The target is a DUF3630 family protein from Alteromonas, or possibly one domain of it: MRSPCKPLDKRKLADRLVITGNKAVFTVPLPSDKHATTQFIEQFLQSTGTRLISSEWGADRFQAVLEQQSQRFYLHIEWLCEAMWLEYEHSTDDIENLVNTLTD

The starting binder is an 82-residue minibinder: GPEEEGLIRLILEEDEDGNTYVLPPPSEEYRERVGLSYPRYPRKISKKRAKKLRKLLKDVKEEDGFYVLTPEELEEIVRRLR

In silico complex, binder last:
Amino acid sequence: MRSPCKPLDKRKLADRLVITGNKAVFTVPLPSDKHATTQFIEQFLQSTGTRLISSEWGADRFQAVLEQQSQRFYLHIEWLCEAMWLEYEHSTDDIENLVNTLTD
Amino acid sequence: GPEEEGLIRLILEEDEDGNTYVLPPPSEEYRERVGLSYPRYPRKISKKRAKKLRKLLKDVKEEDGFYVLTPEELEEIVRRLR
């Protein structure tokens, strides 16, 4: 049975990301605490068909290592800077392709 | 001591226009050892948030241009910044 959390709408996800350099920056409010962050990640994984490889918490940040179609990328949250974004492990990969794949 | 090894260095810098930035951790070796993909560039804090942050950091210890905090102190500041 699936979690009671609602999946993210992929079409609305595209409206919630802005490409800046080699990053895809979320335009939505950051999750306010650890529980909200966990729920957001679960919704993201379910909606985009991505796999969680690992995650790590710091005092002011969170990082998830994610994988889709054999491509690894990060989801970062930094609360001091009010930023949540996606980026590839290697800066030479095209972030626009990642966004297109996640929102397709 | 052990507390010093667990302390967080928060490094802030202002540019000529008064914008506040969080600087990357100073040591390349530290960044690789910690395992997080830390940005290698300054990260801007909005002027509104920087104003609140300065008030919350008023009583925090400073050393050599950076703030020294426990993880609990930083978590509390982040919670207050909301």

The site spans a set of target strands, bearing K23, E56, R61, Q63, Y74, E78, E82 and W85, and loops containing A59–D60 and W79–C81. A long binder loop lies against the strands, while the binder's second and third helices meet the target loops. Every structure and binding effect described here is predicted by computation, not measured.

Each round edits the parent sequence, the best design so far. Residues belong to the binder unless marked as the target's.

## Round 1: S37I

Loop residue S37 touches target Y74 and hydrogen-bonds through its backbone to target R61. The edit is predicted to improve binding and is kept. I37 preserves those contacts and adds packing and a backbone hydrogen bond with target Q63. Y41 gains hydrogen bonds to target W85 and E87, and L53 reaches target L80. The larger, branched side chain probably seats the loop better.

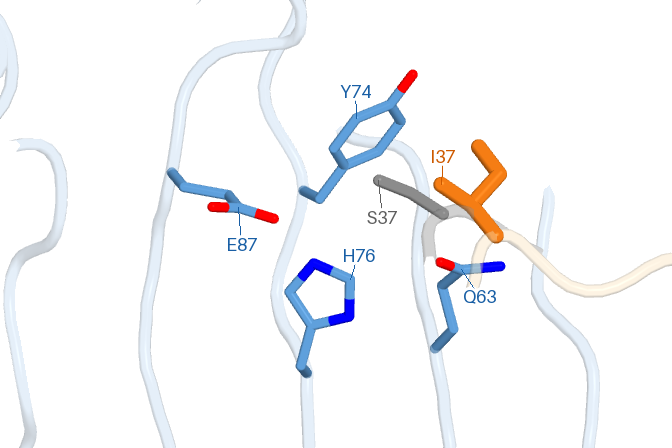
S37I near target Q63, Y74, H76 and E87, with the old side chain gray, the new one orange and target residues blue. Each close-up shows one of several predicted models, with close polar atoms joined by dashes; the discussion ignores those that don't recur across predictions.

## Round 2: P24I/V34T/R43L

Strand residue P24 and first-helix V34 have no stable contacts; loop residue R43 forms a salt bridge with target E78 and touches target C81. The variant is predicted to bind more tightly and becomes the parent sequence.

L43 nestles against target E78, C81 and W85, while I24 and T34 only graze the target. New hydrogen bonds join Y38 to target D60 and R49 to the target L80 backbone, though those from I37 to target R61 and S46 to target E82 disappear. Nonpolar packing may outweigh the lost salt bridge, but no edit is isolated.

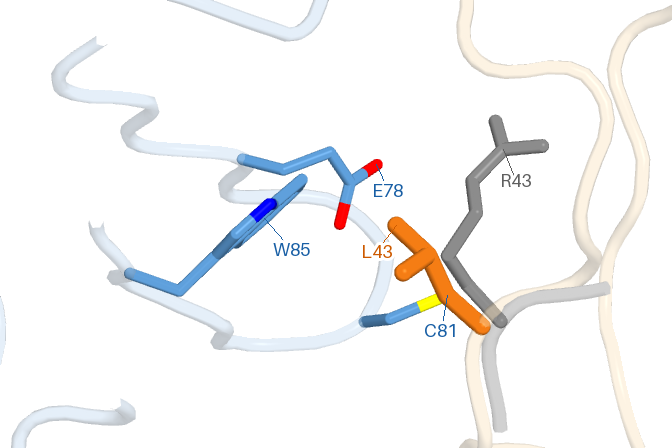
R43L beside target E78, C81 and W85.

## Round 3: R40K/Y41E/E75K

R40 has no lasting contact. Its loop neighbor Y41 rests against target K23 and E87 and hydrogen-bonds to target W85 and E87; third-helix E75 touches target A59. By the model, this variant is less likely to bind, so the parent sequence stays. E41 forms a salt bridge with target K23, apparently a poor exchange for tyrosine's ring and hydroxyl. K40 and K75 match their predecessors' contacts.

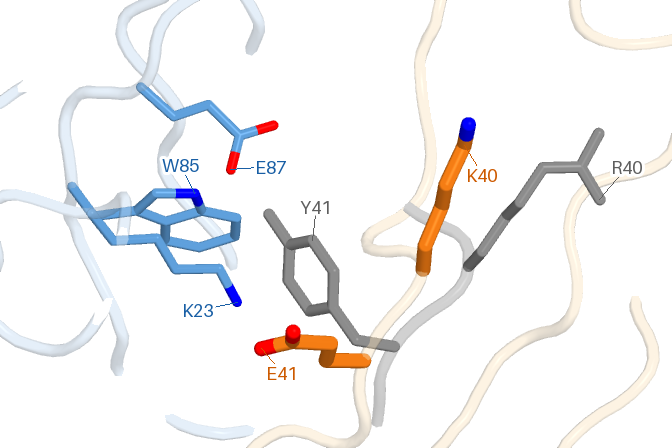
Y41E and R40K with target K23, W85 and E87.

## Round 4: L7K/L43R/E75I

Loop residue L7 has no stable contact, L43 fits against target E78, C81 and W85, and E75 meets target A59. Predicted binding is much weaker, and the edits are dropped. R43 loses target E78 without recovering the original salt bridge, and Y38's hydrogen bond goes. With contacts at 7 and 75 unchanged, the arginine is the likeliest cause.

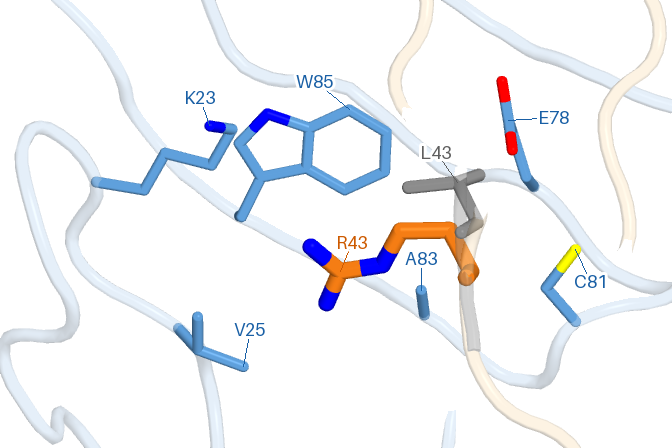
L43R among target K23, E78, C81 and W85.

## Round 5: L43S/L53F/V78I

L43 covers the patch around target W85, second-helix L53 touches target L80, and third-helix V78 contacts target D60, W79 and L80. The variant is far less likely to bind, by the model, and is discarded. No reliable arrangement emerges. Serine may leave the patch uncovered, or the larger helix residues may crowd target L80.

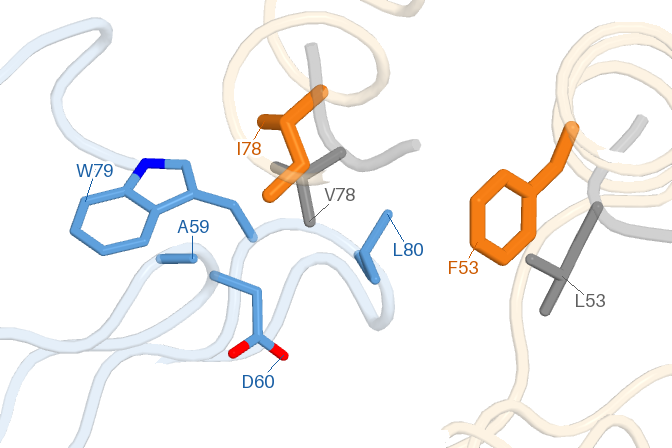
V78I and L53F near target A59, D60, W79 and L80.

## Round 6: L36M/Y41L/R49L

Loop residue L36 lies along target E56, W57 and G58, and Y41 bonds to target W85 and E87. Second-helix R49 forms a salt bridge with target E82 and hydrogen bonds to the target W79 and L80 backbone. The edits are predicted to impair binding severely and are dropped. The binder's placement becomes uncertain, plausibly because leucine cannot supply the polar bonds at 41 or 49.

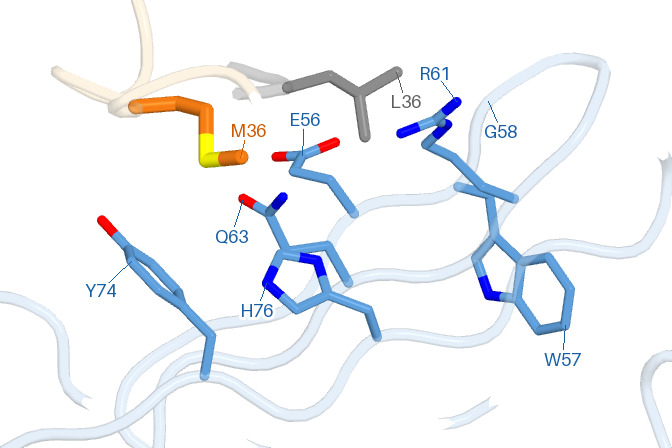
L36M, laid onto the parent pose, near target E56, W57, G58 and R61.

## Round 7: L36F/Y41M/L81E

L36 contacts target E56–G58, Y41 spans target K23, W85 and E87, and third-helix L81 brushes target L80. This variant is predicted to bind much more weakly and is set aside. The model finds no convincing complex. Methionine lacks tyrosine's hydroxyl, although extra bulk at 36 or charge at 81 could also contribute.

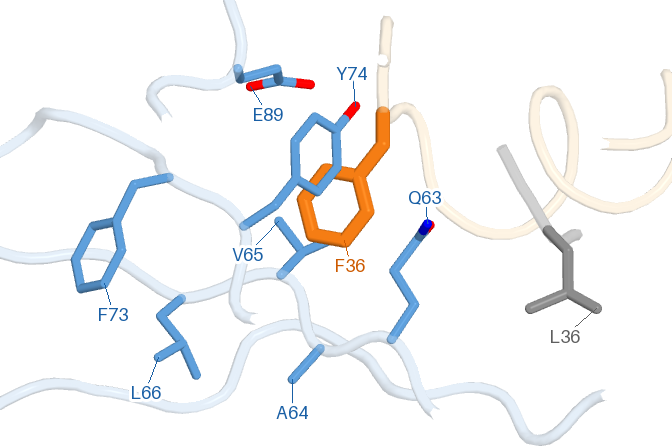
L36F, laid onto the parent pose, near target Q63, F73 and Y74.

## Round 8: K44P

Loop residue K44 only skims target C81. Its replacement is predicted to impair binding greatly and is not kept. The binder no longer has a well-defined position, which so slight a contact hardly explains. Proline restricts backbone angles and lacks an amide hydrogen, so it may distort the loop beside L43.

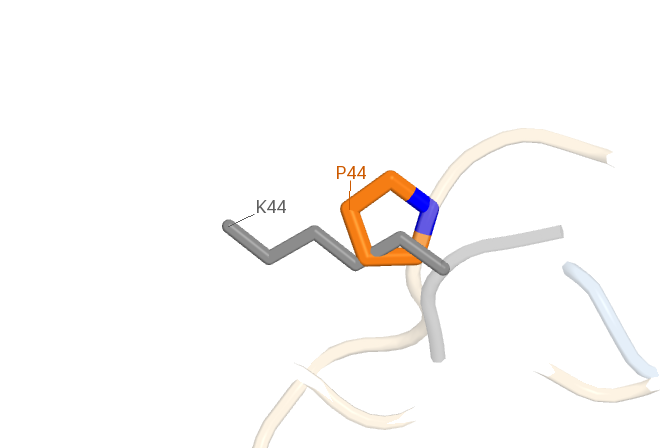
K44P, with no target residue close enough to draw.

## Round 9: L36A/I77V/L81M

L36 lies against target E56–G58, while third-helix I77 and L81 lightly touch target L80. By the model, binding becomes far less likely; the parent sequence stands. A36 merely brushes target Y74, and V77 still grazes target L80. M81 meets target L80 more fully, and Y30 and R33 reach target E56, but Y38's hydrogen bond and L53's contact vanish. Losing leucine's packing at 36 may let the binder shift.

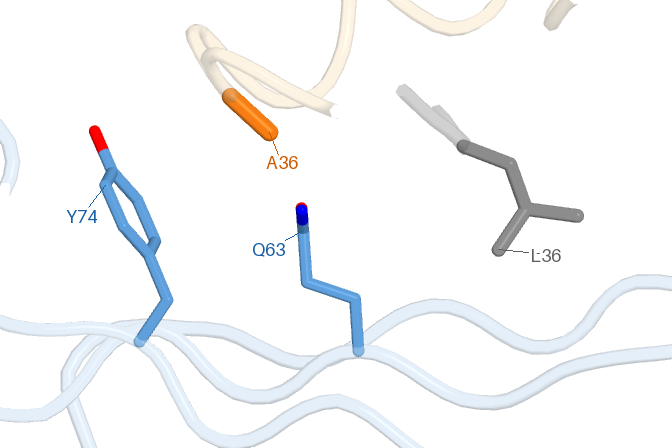
L36A near target Q63 and Y74, with the old binder laid onto the new pose.

## Round 10: Y41K/L43V/L53F

Y41 and L43 both engage target W85 and its neighbors, and L53 touches target L80. The variant is predicted to bind far more weakly and is discarded. Its placement is unresolved. Lysine may be repelled by target K23, valine may be too short, and L53F has now accompanied two large predicted losses.

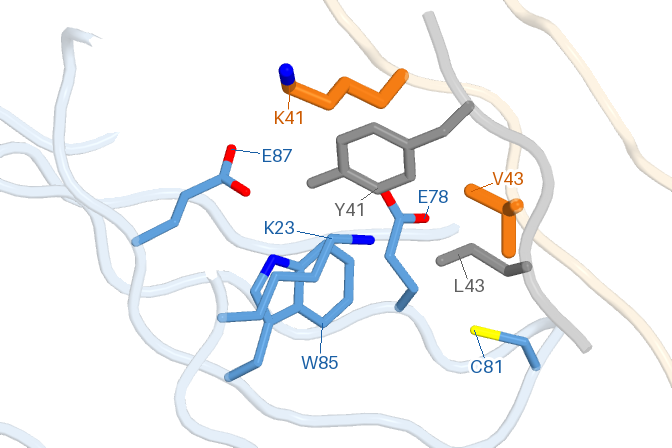
L43V and Y41K with target K23, E78, C81, W85 and E87.

## Round 11: V22L/I24V/Y41L

On the second strand, V22 contacts target C81 and I24 grazes target D60 and R61; Y41 bonds to target W85 and E87. Predicted binding weakens sharply, so the edits are dropped. L22 additionally reaches target L80 and V24 remains peripheral, but L41 holds no lasting contact. L53 and R49 lose their respective packing and hydrogen bond with target L80. Tyrosine's removal is the leading suspect.

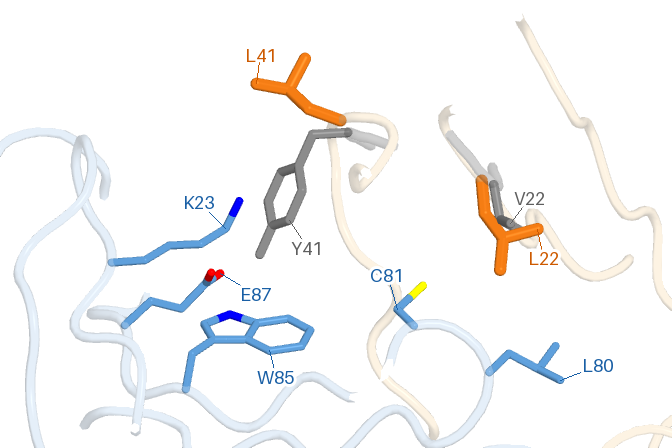
V22L and Y41L near target K23, L80, C81, W85 and E87.

## Round 12: I24A/L36A/I37S

I24 skims target D60 and R61, L36 meets target E56–G58, and I37 engages target Q63 and Y74. The model makes this variant much less likely to bind, and it is set aside. No dependable complex is found. All three side chains shrink, probably sacrificing packing, and I37S reverses the edit that helped in round 1.

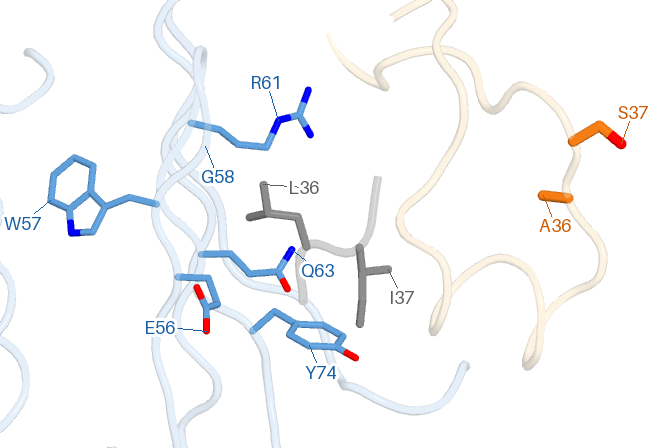
L36A and I37S, laid onto the parent pose, near target E56, W57, Q63 and Y74.

## Round 13: I24L/L36I/P39T

I24 grazes target D60 and R61, L36 rests on target E56–G58, and loop residue P39 brushes target R61 and W85. The edits are predicted to impair binding heavily and are not kept. The binding geometry is uncertain. Isoleucine branches closer to the backbone than leucine and may fit poorly at 36, while losing proline may loosen the loop.

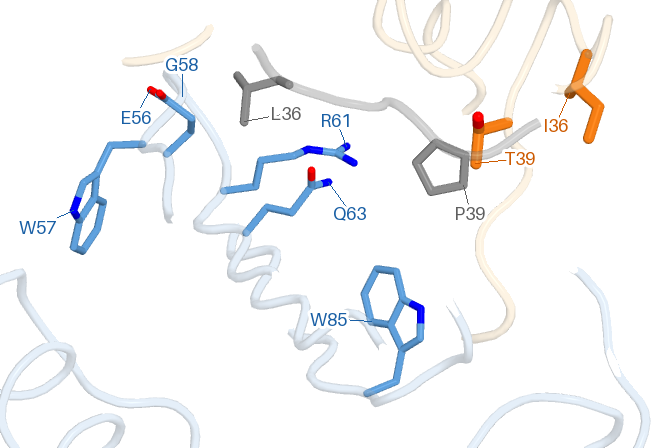
L36I and P39T, laid onto the parent pose, near target E56, W57, R61 and W85.

## Round 14: T34R/Y38S/L43R

T34 grazes target E56, loop residue Y38 touches target R61 and hydrogen-bonds to target D60, and L43 contacts target E78, C81 and W85. The variant is predicted to bind much more weakly, leaving the parent sequence in place. R34 and S38 make no stable contacts, R43 again misses target E78, and Y41 loses its hydrogen bonds. New contacts from I24 and R82 evidently cannot offset a loop that seems less well anchored.

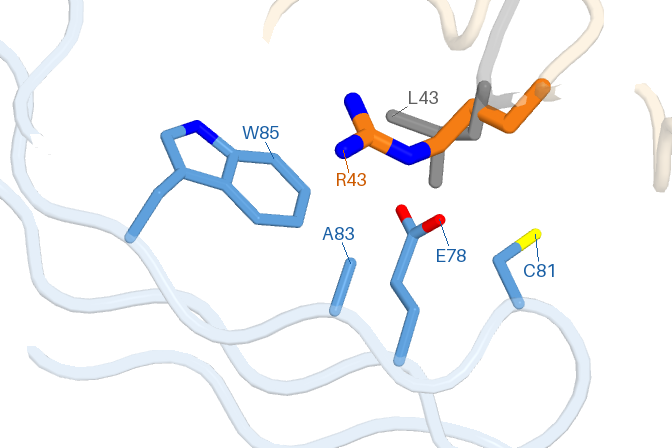
L43R beside target E78, C81, A83 and W85.

## Round 15: P25R/E29A/E62K

Strand residue P25, first-helix E29 and loop residue E62 have no lasting target contacts. The variant is more likely to bind, by the model, and becomes the parent sequence. The new residues also stay clear of the target, but Y30 now hydrogen-bonds to the target A59 backbone and Y38 adds packing with target D60, while L36 leaves target W57. The cause is unclear, though added positive charge may suit this acidic site.

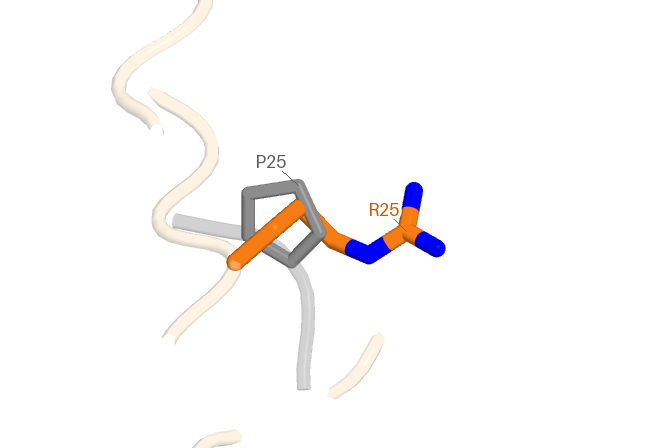
P25R, with no target residue close enough to draw.

## Round 16: L36K/L43F/L81H

L36 now touches target E56 and Q63, L43 covers target E78, C81 and W85, and L81 brushes target L80. Predicted binding is far weaker, and the edits are dropped. The model cannot place the binder reliably. Lysine may suit a packing position poorly, and phenylalanine may be too bulky at 43.

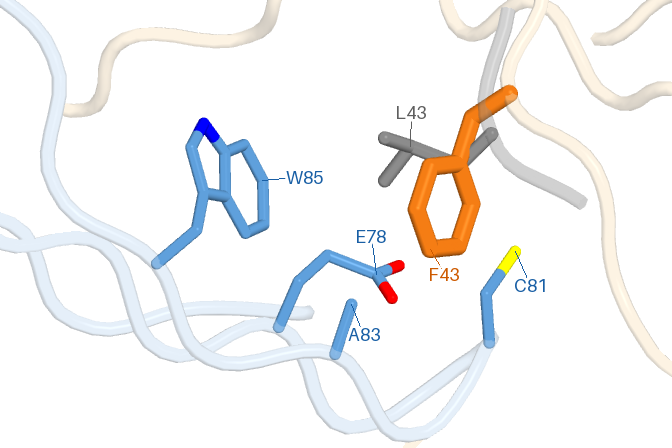
L43F, laid onto the parent pose, beside target E78, C81, A83 and W85.

## What the target wants

The best design, from round 15, carries P24I/P25R/E29A/V34T/S37I/R43L/E62K. It has a confidently modelled interface and is predicted to bind far more tightly than the start: GPEEEGLIRLILEEDEDGNTYVLIRPSEAYRERTGLIYPRYPLKISKKRAKKLRKLLKDVKKEDGFYVLTPEELEEIVRRLR

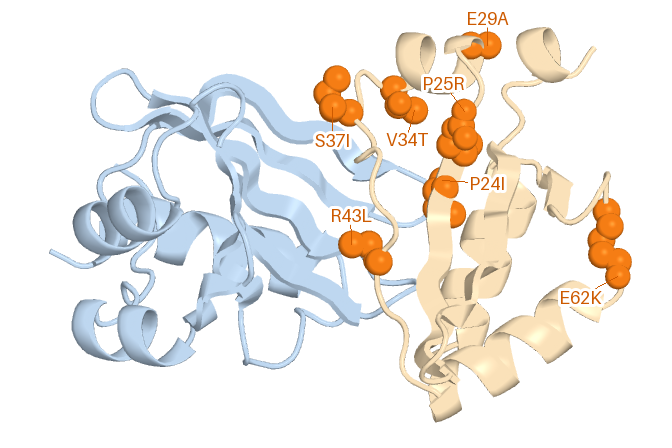
The final complex, with the target pale blue, the binder pale orange and changed side chains as orange spheres.

The predictions favor a long loop combining aliphatic packing with tyrosine hydrogen bonds: L36 against target E56 and Q63, I37 against target Y74, Y38 at target D60 and R61, Y41 among target K23, W85 and E87, and L43 over target E78, C81 and W85. R49 supplies charge for target E82 and hydrogen bonds for the nearby backbone. Nonpolar V22, I45, L53, L74 and V78 cover the target's loops, and Y30 bonds to the backbone of target A59.

The predictions disfavor proline at 44 and every variant that replaces L36, Y41 or L43, even with another hydrophobic residue. Only S37I and K44P are tested alone, so the other preferences are inferences. On that evidence, keep the loop's shape and well-fitted side chains, and avoid trading them for a salt bridge or extra bulk.